# Tuning a minibinder against an RTX toxin-activating acyltransferase

The target, an RTX toxin-activating lysine-acyltransferase from Elstera cyanobacteriorum, or possibly one domain of it: MTTPSDQQAPQTAQQTVAGTMGEICWLMSQSPAHKHLFMADLDWFVAPALLLGTYRIFRDPQKPIGVALWGKVSPEVRERLNGGILRLHPAEWNSGEIVRLIDLVAPFGHTDAMIADLKSVVPGIEIGGQES

The starting binder, 84 residues long: SNDDDPAGSDAENAEVVSFFIGMLAGSIAGIVAEEGPRAEEPVRELIDQYMAIVANSKTKRSRQMRAALRQLYADFLREFRASQ

The site on the target is largely helical and nonpolar. It includes Val17 and Ala18, a stretch from Asp43 to Gly53 containing Leu50, Leu51 and Leu52, and a patch around Pro90 and Ala91. The starting binder meets it with three helices, using Val16, Phe19 and Phe20 on the first, Gln49, Ala52, Ile53 and Val54 on the second, and Met65 on the third, among others.

All structures and binding outcomes here are computed by a prediction model, not measured. Each design is built from the best one so far, called the reference, and compared with it. Changes are always in the binder, and the target's residues are identified as such.

## Design 1

Gln49, on the second helix, rests against target Pro90. What follows from changing Gln49 to Tyr?

Predicted affinity rises, and this design becomes the reference. Tyrosine keeps the proline contact and adds a hydrogen bond to the backbone of target Asp43. Its ring probably suits the proline surface while holding the hydroxyl within reach of that backbone.

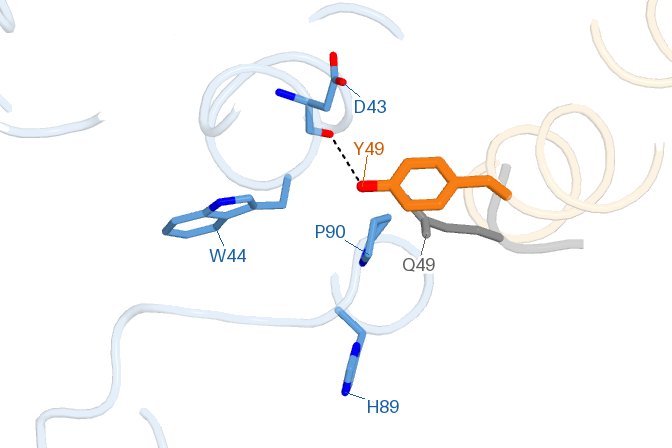
Gln49 to Tyr, with the old side chain gray, the new one orange, and target Asp43, Trp44, His89 and Pro90 blue. These views use one predicted model apiece and draw its polar contacts as dashes; only those that persist from model to model count as bonds in the text.

## Design 2

In the reference, Glu12 on the first helix has no stable partner on the target, and Tyr50 on the second grazes target Asp43 and Leu51. How do Glu12 to Lys and Tyr50 to Met fare together?

The pair is predicted to bind worse and is dropped. Lys12 hydrogen-bonds to the backbone of target Gln15, Met50 only brushes target Leu51, and binder Glu15 stops packing against target Thr16. The new bond apparently fails to offset the losses, though neither change can be singled out.

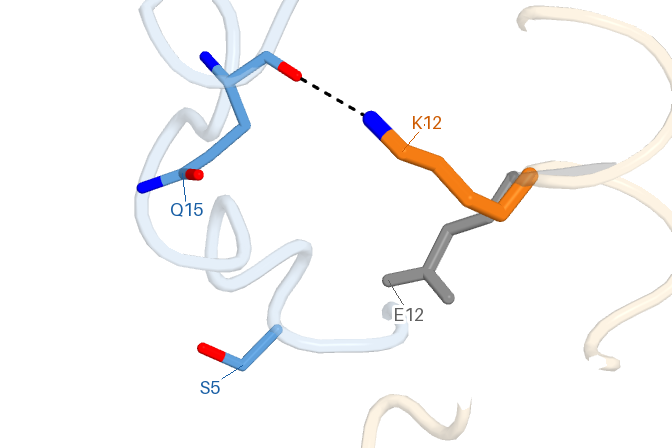
Glu12 to Lys, with target Ser5 and Gln15.

## Design 3

Ala52, on the second helix, lays its methyl group against target Ala91. What does the extra bulk of Ala52 to Phe do?

Predicted affinity stays about level, so alanine remains. The ring spreads across target His89, Pro90 and Ala91, which suggests that covering more of this patch is worth little in itself.

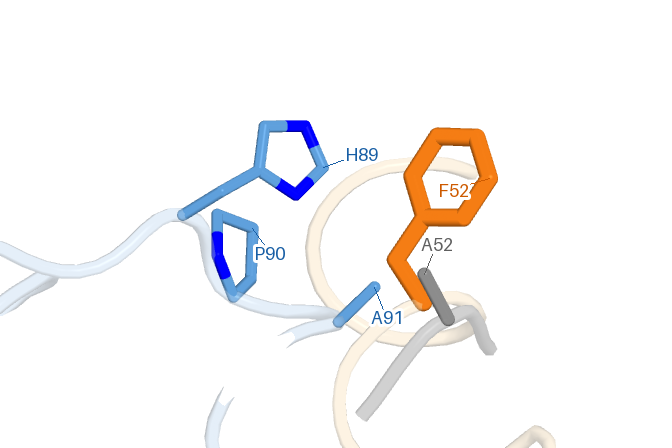
Ala52 to Phe, with target His89, Pro90 and Ala91.

## Design 4

Glu12 still makes no lasting contact with the target. Does changing Glu12 to Ser matter?

The design comes out behind in the prediction, and glutamate stays. Serine finds no partner either, but the binder shifts on the target. Binder Asp10 gains a hydrogen bond to target Tyr55, and Tyr49 gains one to the backbone of target Trp44, while binder Glu15 loses its hold on target Thr16 and Val17. The cost may come indirectly, through this rearrangement.

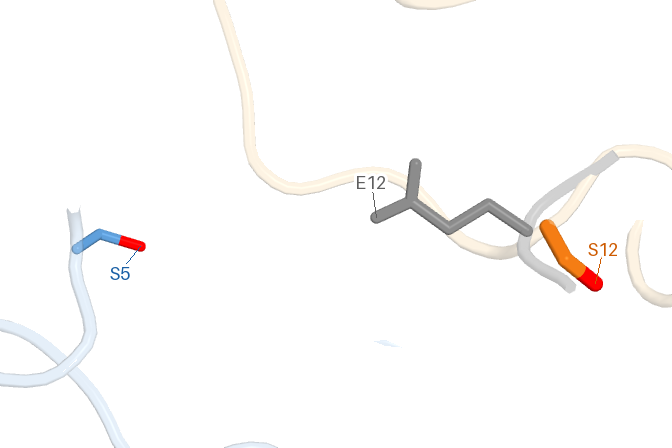
Glu12 to Ser, with target Ser5.

## Design 5

Farther along the first helix, Ser27 also lacks a consistent contact. What happens on changing Ser27 to Arg?

This design is superior by the score and takes over as the reference. Arg27 forms a salt bridge with target Asp43, and binder Ala52 now also meets target Pro90. The long, positive side chain seems to reach a negative charge that serine cannot.

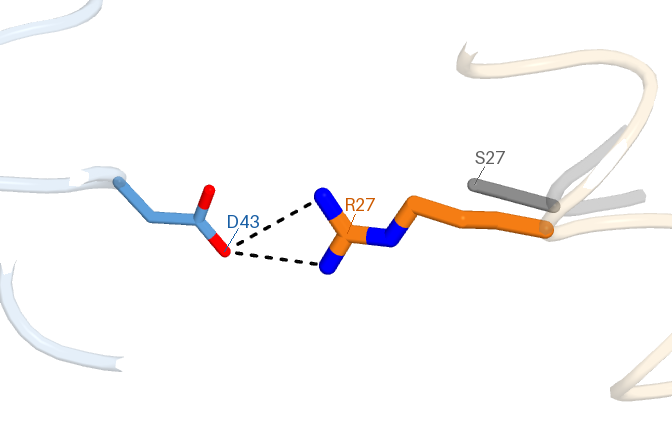
Ser27 to Arg, with target Asp43.

## Design 6

Val16, on the first helix, sits against target Val17 and Leu51, and Ala52 against target Pro90 and Ala91. How does the site respond to Val16 to Tyr with Ala52 to Tyr?

Predicted affinity decreases, and neither change is kept. Tyr16 touches target Val17, Leu50 and Tyr55, hydrogen-bonding to the last, but leaves Leu51. Tyr52 adds target His89. Binder Tyr50 and Arg61 settle against target Leu51 as Val54 leaves it. Disturbed packing around that leucine is a plausible cause, but the two changes are not separated.

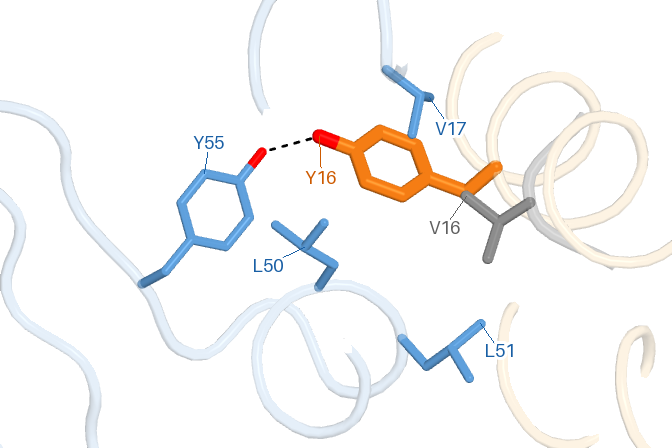
Val16 to Tyr, with target Val17, Leu50, Leu51 and Tyr55.

## Design 7

Arg61, on the third helix, hydrogen-bonds to the backbone of target Leu50 and Leu51. Beside these leucines, what is the effect of Arg61 to Ile?

Predicted affinity falls steeply, so arginine is retained. Isoleucine only skims target Leu51. Its side chain cannot donate hydrogen bonds, and this position probably needs to serve the leucines' backbone oxygens more than their greasy side chains.

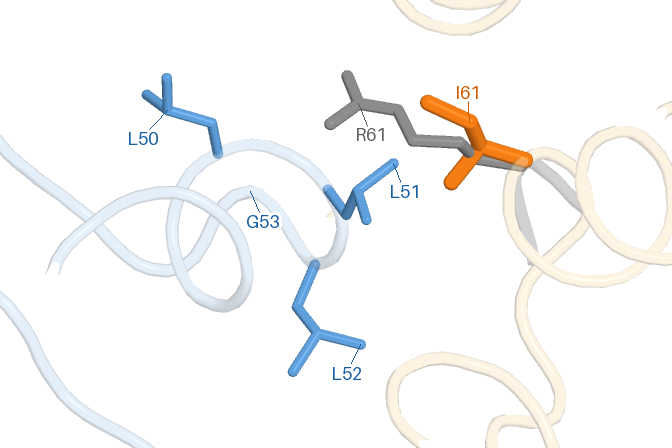
Arg61 to Ile, with target Leu50, Leu51, Leu52 and Gly53.

## Design 8

Asn56, in a binder loop, has a backbone hydrogen bond with target Asn94, and Met65 on the third helix leans on target Leu51. What comes of Asn56 to Asp plus Met65 to Gln?

The result is far inferior by the score and is set aside. Asp56 hardly reaches target Asn94, while Gln65 stays against target Leu51 and bonds to its backbone. The lost loop bond, the new charge or a polar amide beside leucine could each be responsible.

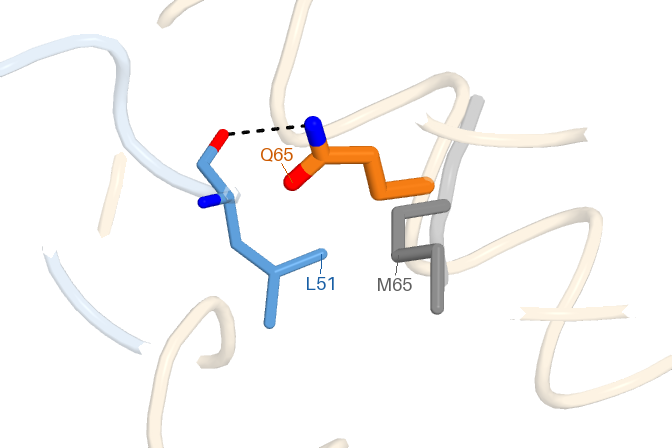
Met65 to Gln, with target Leu51.

## Design 9

On the second helix, Tyr50 now hydrogen-bonds to target Asp43, and Val54 touches target Leu51. Where do two enlargements, Tyr50 to Trp and Val54 to Ile, lead?

The design is predicted to bind better, and both changes enter the reference. Trp50 trades the hydrogen bond for packing against target Asp43 and Ala47, and Ile54 spans target Leu51 and Leu52. Binder Phe20 gains target Val17, while Tyr49 loses some packing against target Asp43. Fuller nonpolar coverage likely helps, with the credit belonging to the pair.

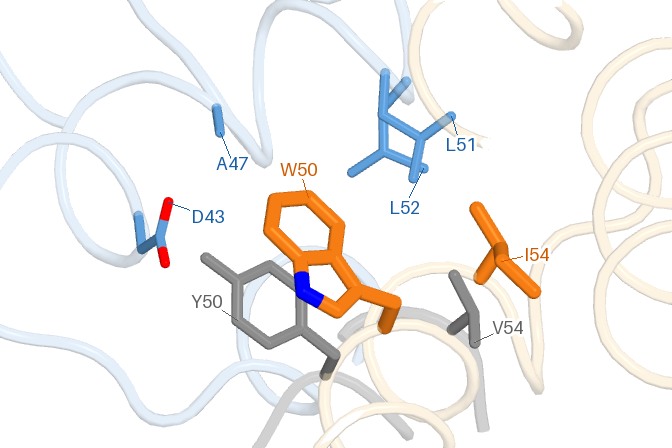
Tyr50 to Trp and Val54 to Ile, with target Asp43, Ala47, Leu51 and Leu52.

## Design 10

Arg61 still bonds to the backbone of target Leu50 and Leu51. What about Arg61 to Glu, which stays polar but reverses the charge?

It comes out far behind in the prediction and is discarded. The binder can no longer be placed reliably, so new contacts cannot be described. Glutamate, like isoleucine, presumably fails because it has no hydrogen to donate to backbone oxygens.

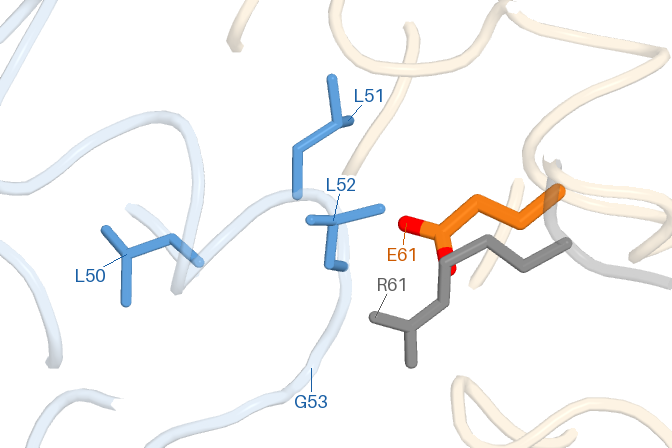
Arg61 to Glu, with target Leu50, Leu51, Leu52 and Gly53.

## Design 11

Phe20, on the first helix, lies among target Val17, Ala47, Leu50 and Leu51. How does Phe20 to Gln compare?

It is predicted to bind much worse, and phenylalanine stays. Glutamine makes only glancing contact with target Leu51, and binder Ile54 loses target Leu52. A smaller, polar side chain seems unable to fill this hydrophobic space.

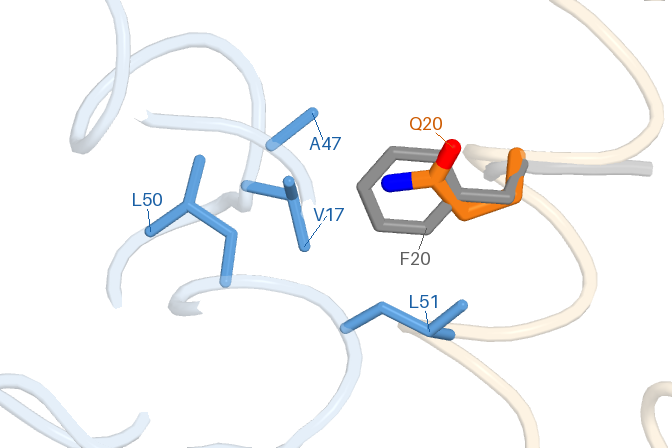
Phe20 to Gln, with target Val17, Ala47, Leu50 and Leu51.

## Design 12

Ala33, late in the first helix, has no regular contact with the target. Does adding a charge, Ala33 to Glu, make a difference?

The prediction is roughly a tie, and the reference stands. Binder Tyr49 regains packing against target Asp43, but Glu33 itself engages nothing, probably because it lies outside the interface.

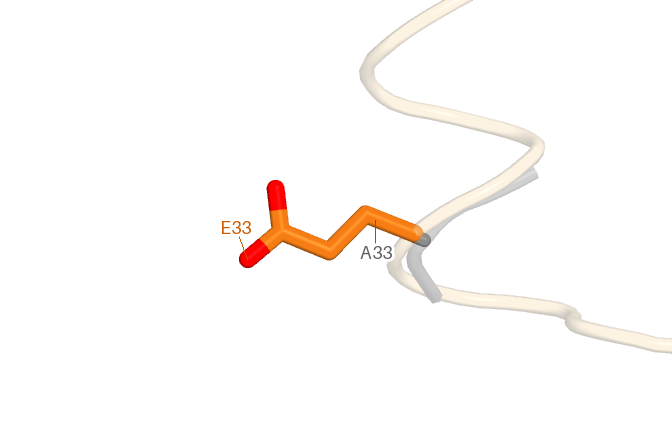
Ala33 to Glu, with no target residue near enough to show.

## Design 13

Val16 fits against target Val17 and Leu51. What does one more carbon, from Val16 to Ile, bring?

Predicted affinity falls, so valine is kept. Isoleucine touches the same residues, and the contacts do not explain the loss. The space may simply suit valine's shape more closely.

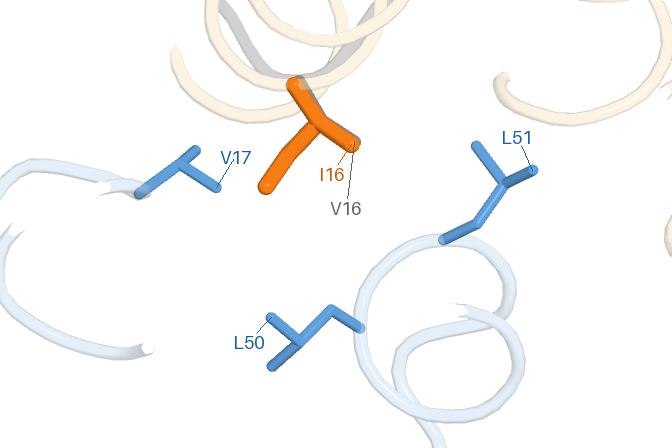
Val16 to Ile, with target Val17, Leu50 and Leu51.

## Design 14

Tyr49 bonds to the backbone of target Asp43 and covers target Pro90, while Ala52 meets target Pro90 and Ala91. How do Tyr49 to Phe and Ala52 to Met perform?

This design is inferior by the score and is not carried forward. Phe49 lies against target Asp43, Trp44 and Pro90 without the hydrogen bond. Met52 keeps alanine's partners, and binder Ile54 loses target Leu52. The missing hydroxyl is a reasonable suspect, although methionine may contribute.

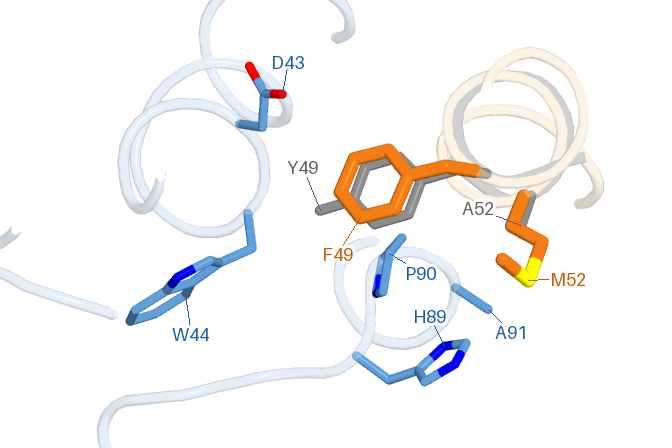
Tyr49 to Phe and Ala52 to Met, with target Asp43, Trp44, His89, Pro90 and Ala91.

## Design 15

With Tyr49 still bridging target Asp43 and Pro90, and Ala52 beside target Pro90 and Ala91, what results from Tyr49 to Asn and Ala52 to Leu?

Predicted affinity decreases sharply, leaving the reference in place. Asn49 scarcely meets target Pro90, Leu52 holds only target Ala91, and binder Ile54 again loses target Leu52. Asparagine looks too short to do either of tyrosine's jobs, though leucine's share of the loss is unknown.

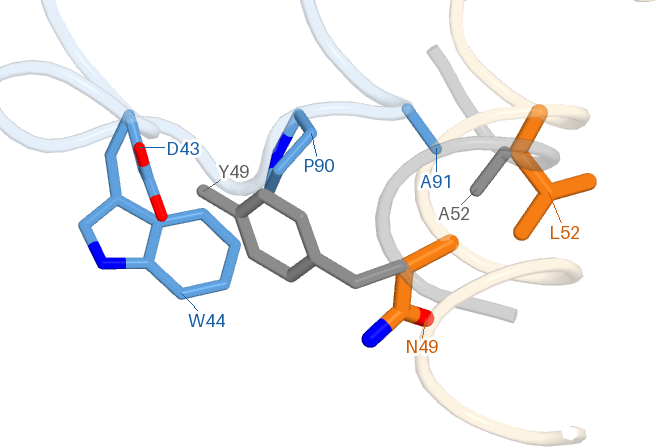
Tyr49 to Asn and Ala52 to Leu, with target Asp43, Trp44, Pro90 and Ala91.

## Design 16

Neither Ser9, in the binder's opening loop, nor Ala14, on the first helix, keeps a contact with the target. What do Ser9 to Gly and Ala14 to Asp do?

Predicted binding is essentially unchanged, and the pair is not adopted. Neither new residue engages the target, so the added flexibility and charge seem to matter little here.

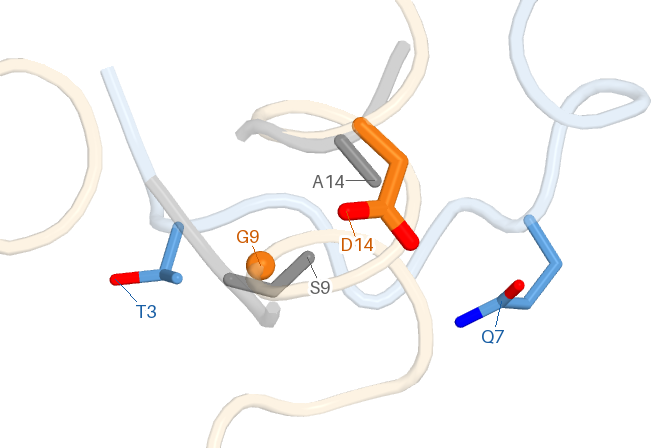
Ser9 to Gly and Ala14 to Asp, with target Thr3 and Gln7.

## Design 17

Arg27 pairs with target Asp43 in a salt bridge. How does the design respond to Arg27 to Glu?

It is predicted to bind far worse, and arginine remains. Glu27 has no stable contact, and binder Trp50 also loses its packing against target Asp43. Attraction has probably given way to repulsion between like charges.

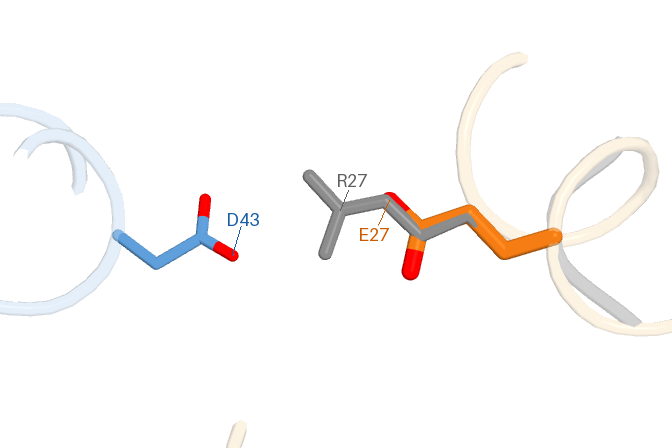
Arg27 to Glu, with target Asp43.

## Design 18

Val16 continues to contact target Val17 and Leu51. What if its side chain is removed, by changing Val16 to Gly?

The design lands far behind in the prediction and is rejected. Glycine barely reaches target Val17, and binder Ile54 loses target Leu52. The change likely leaves a gap in the packing, and glycine may also loosen the helix.

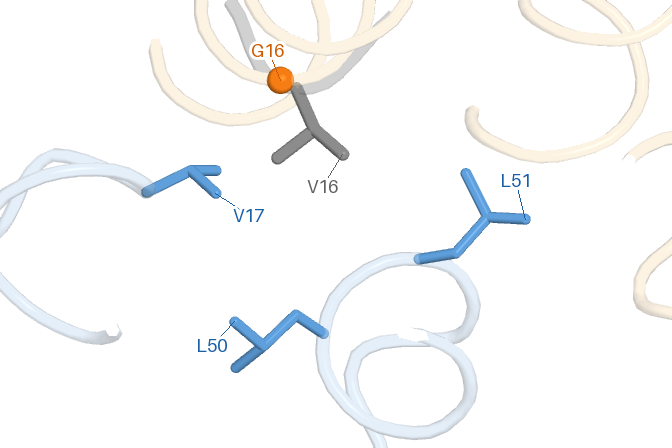
Val16 to Gly, with target Val17, Leu50 and Leu51.

## What this target wants

The best overall is design 9, which carries Gln49 to Tyr, Ser27 to Arg, Tyr50 to Trp and Val54 to Ile. It is predicted to bind far better than the starting binder, and its interface is modelled with confidence.

Its sequence: SNDDDPAGSDAENAEVVSFFIGMLAGRIAGIVAEEGPRAEEPVRELIDYWMAIIANSKTKRSRQMRAALRQLYADFLREFRASQ

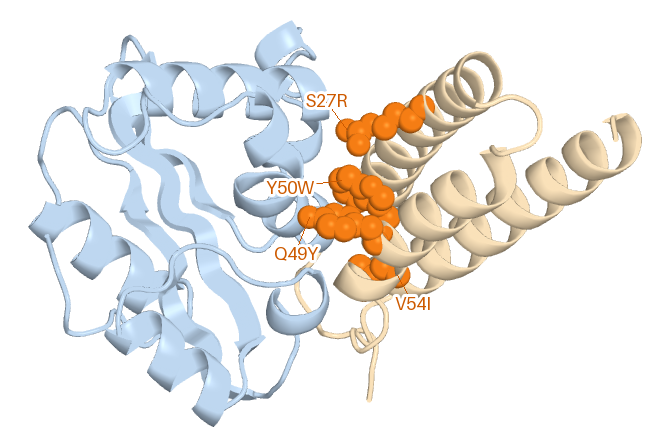
The final complex, with the target pale blue, the binder pale orange, and side chains that differ from the start as orange spheres.

The predictions favor a closely fitted hydrophobic center around target Leu51, supplied by binder Val16, Phe20, Ile53, Ile54 and Met65, with Phe19 covering target Val17 and Ala18. Binder position 20 favors a large nonpolar ring over an amide, and position 16 does best with valine among the residues tried. Trp50 and Ile54 are favored as a pair.

Around that center, the predictions reward well-placed polar groups on the binder: a positive Arg27 facing target Asp43, a Tyr49 that joins ring packing on target Pro90 to a backbone hydrogen bond at Asp43, and an Arg61 donating to the backbone of target Leu50 and Leu51.

They argue against negative charge at binder positions 27 and 61, a nonpolar replacement at 61, and glycine or extra bulk at 16. No design with a larger residue at 52 comes out ahead, so more contacts alone are a poor guide. Changes away from the interface bring no predicted gain, and at position 12 one can shift the whole binder at a cost.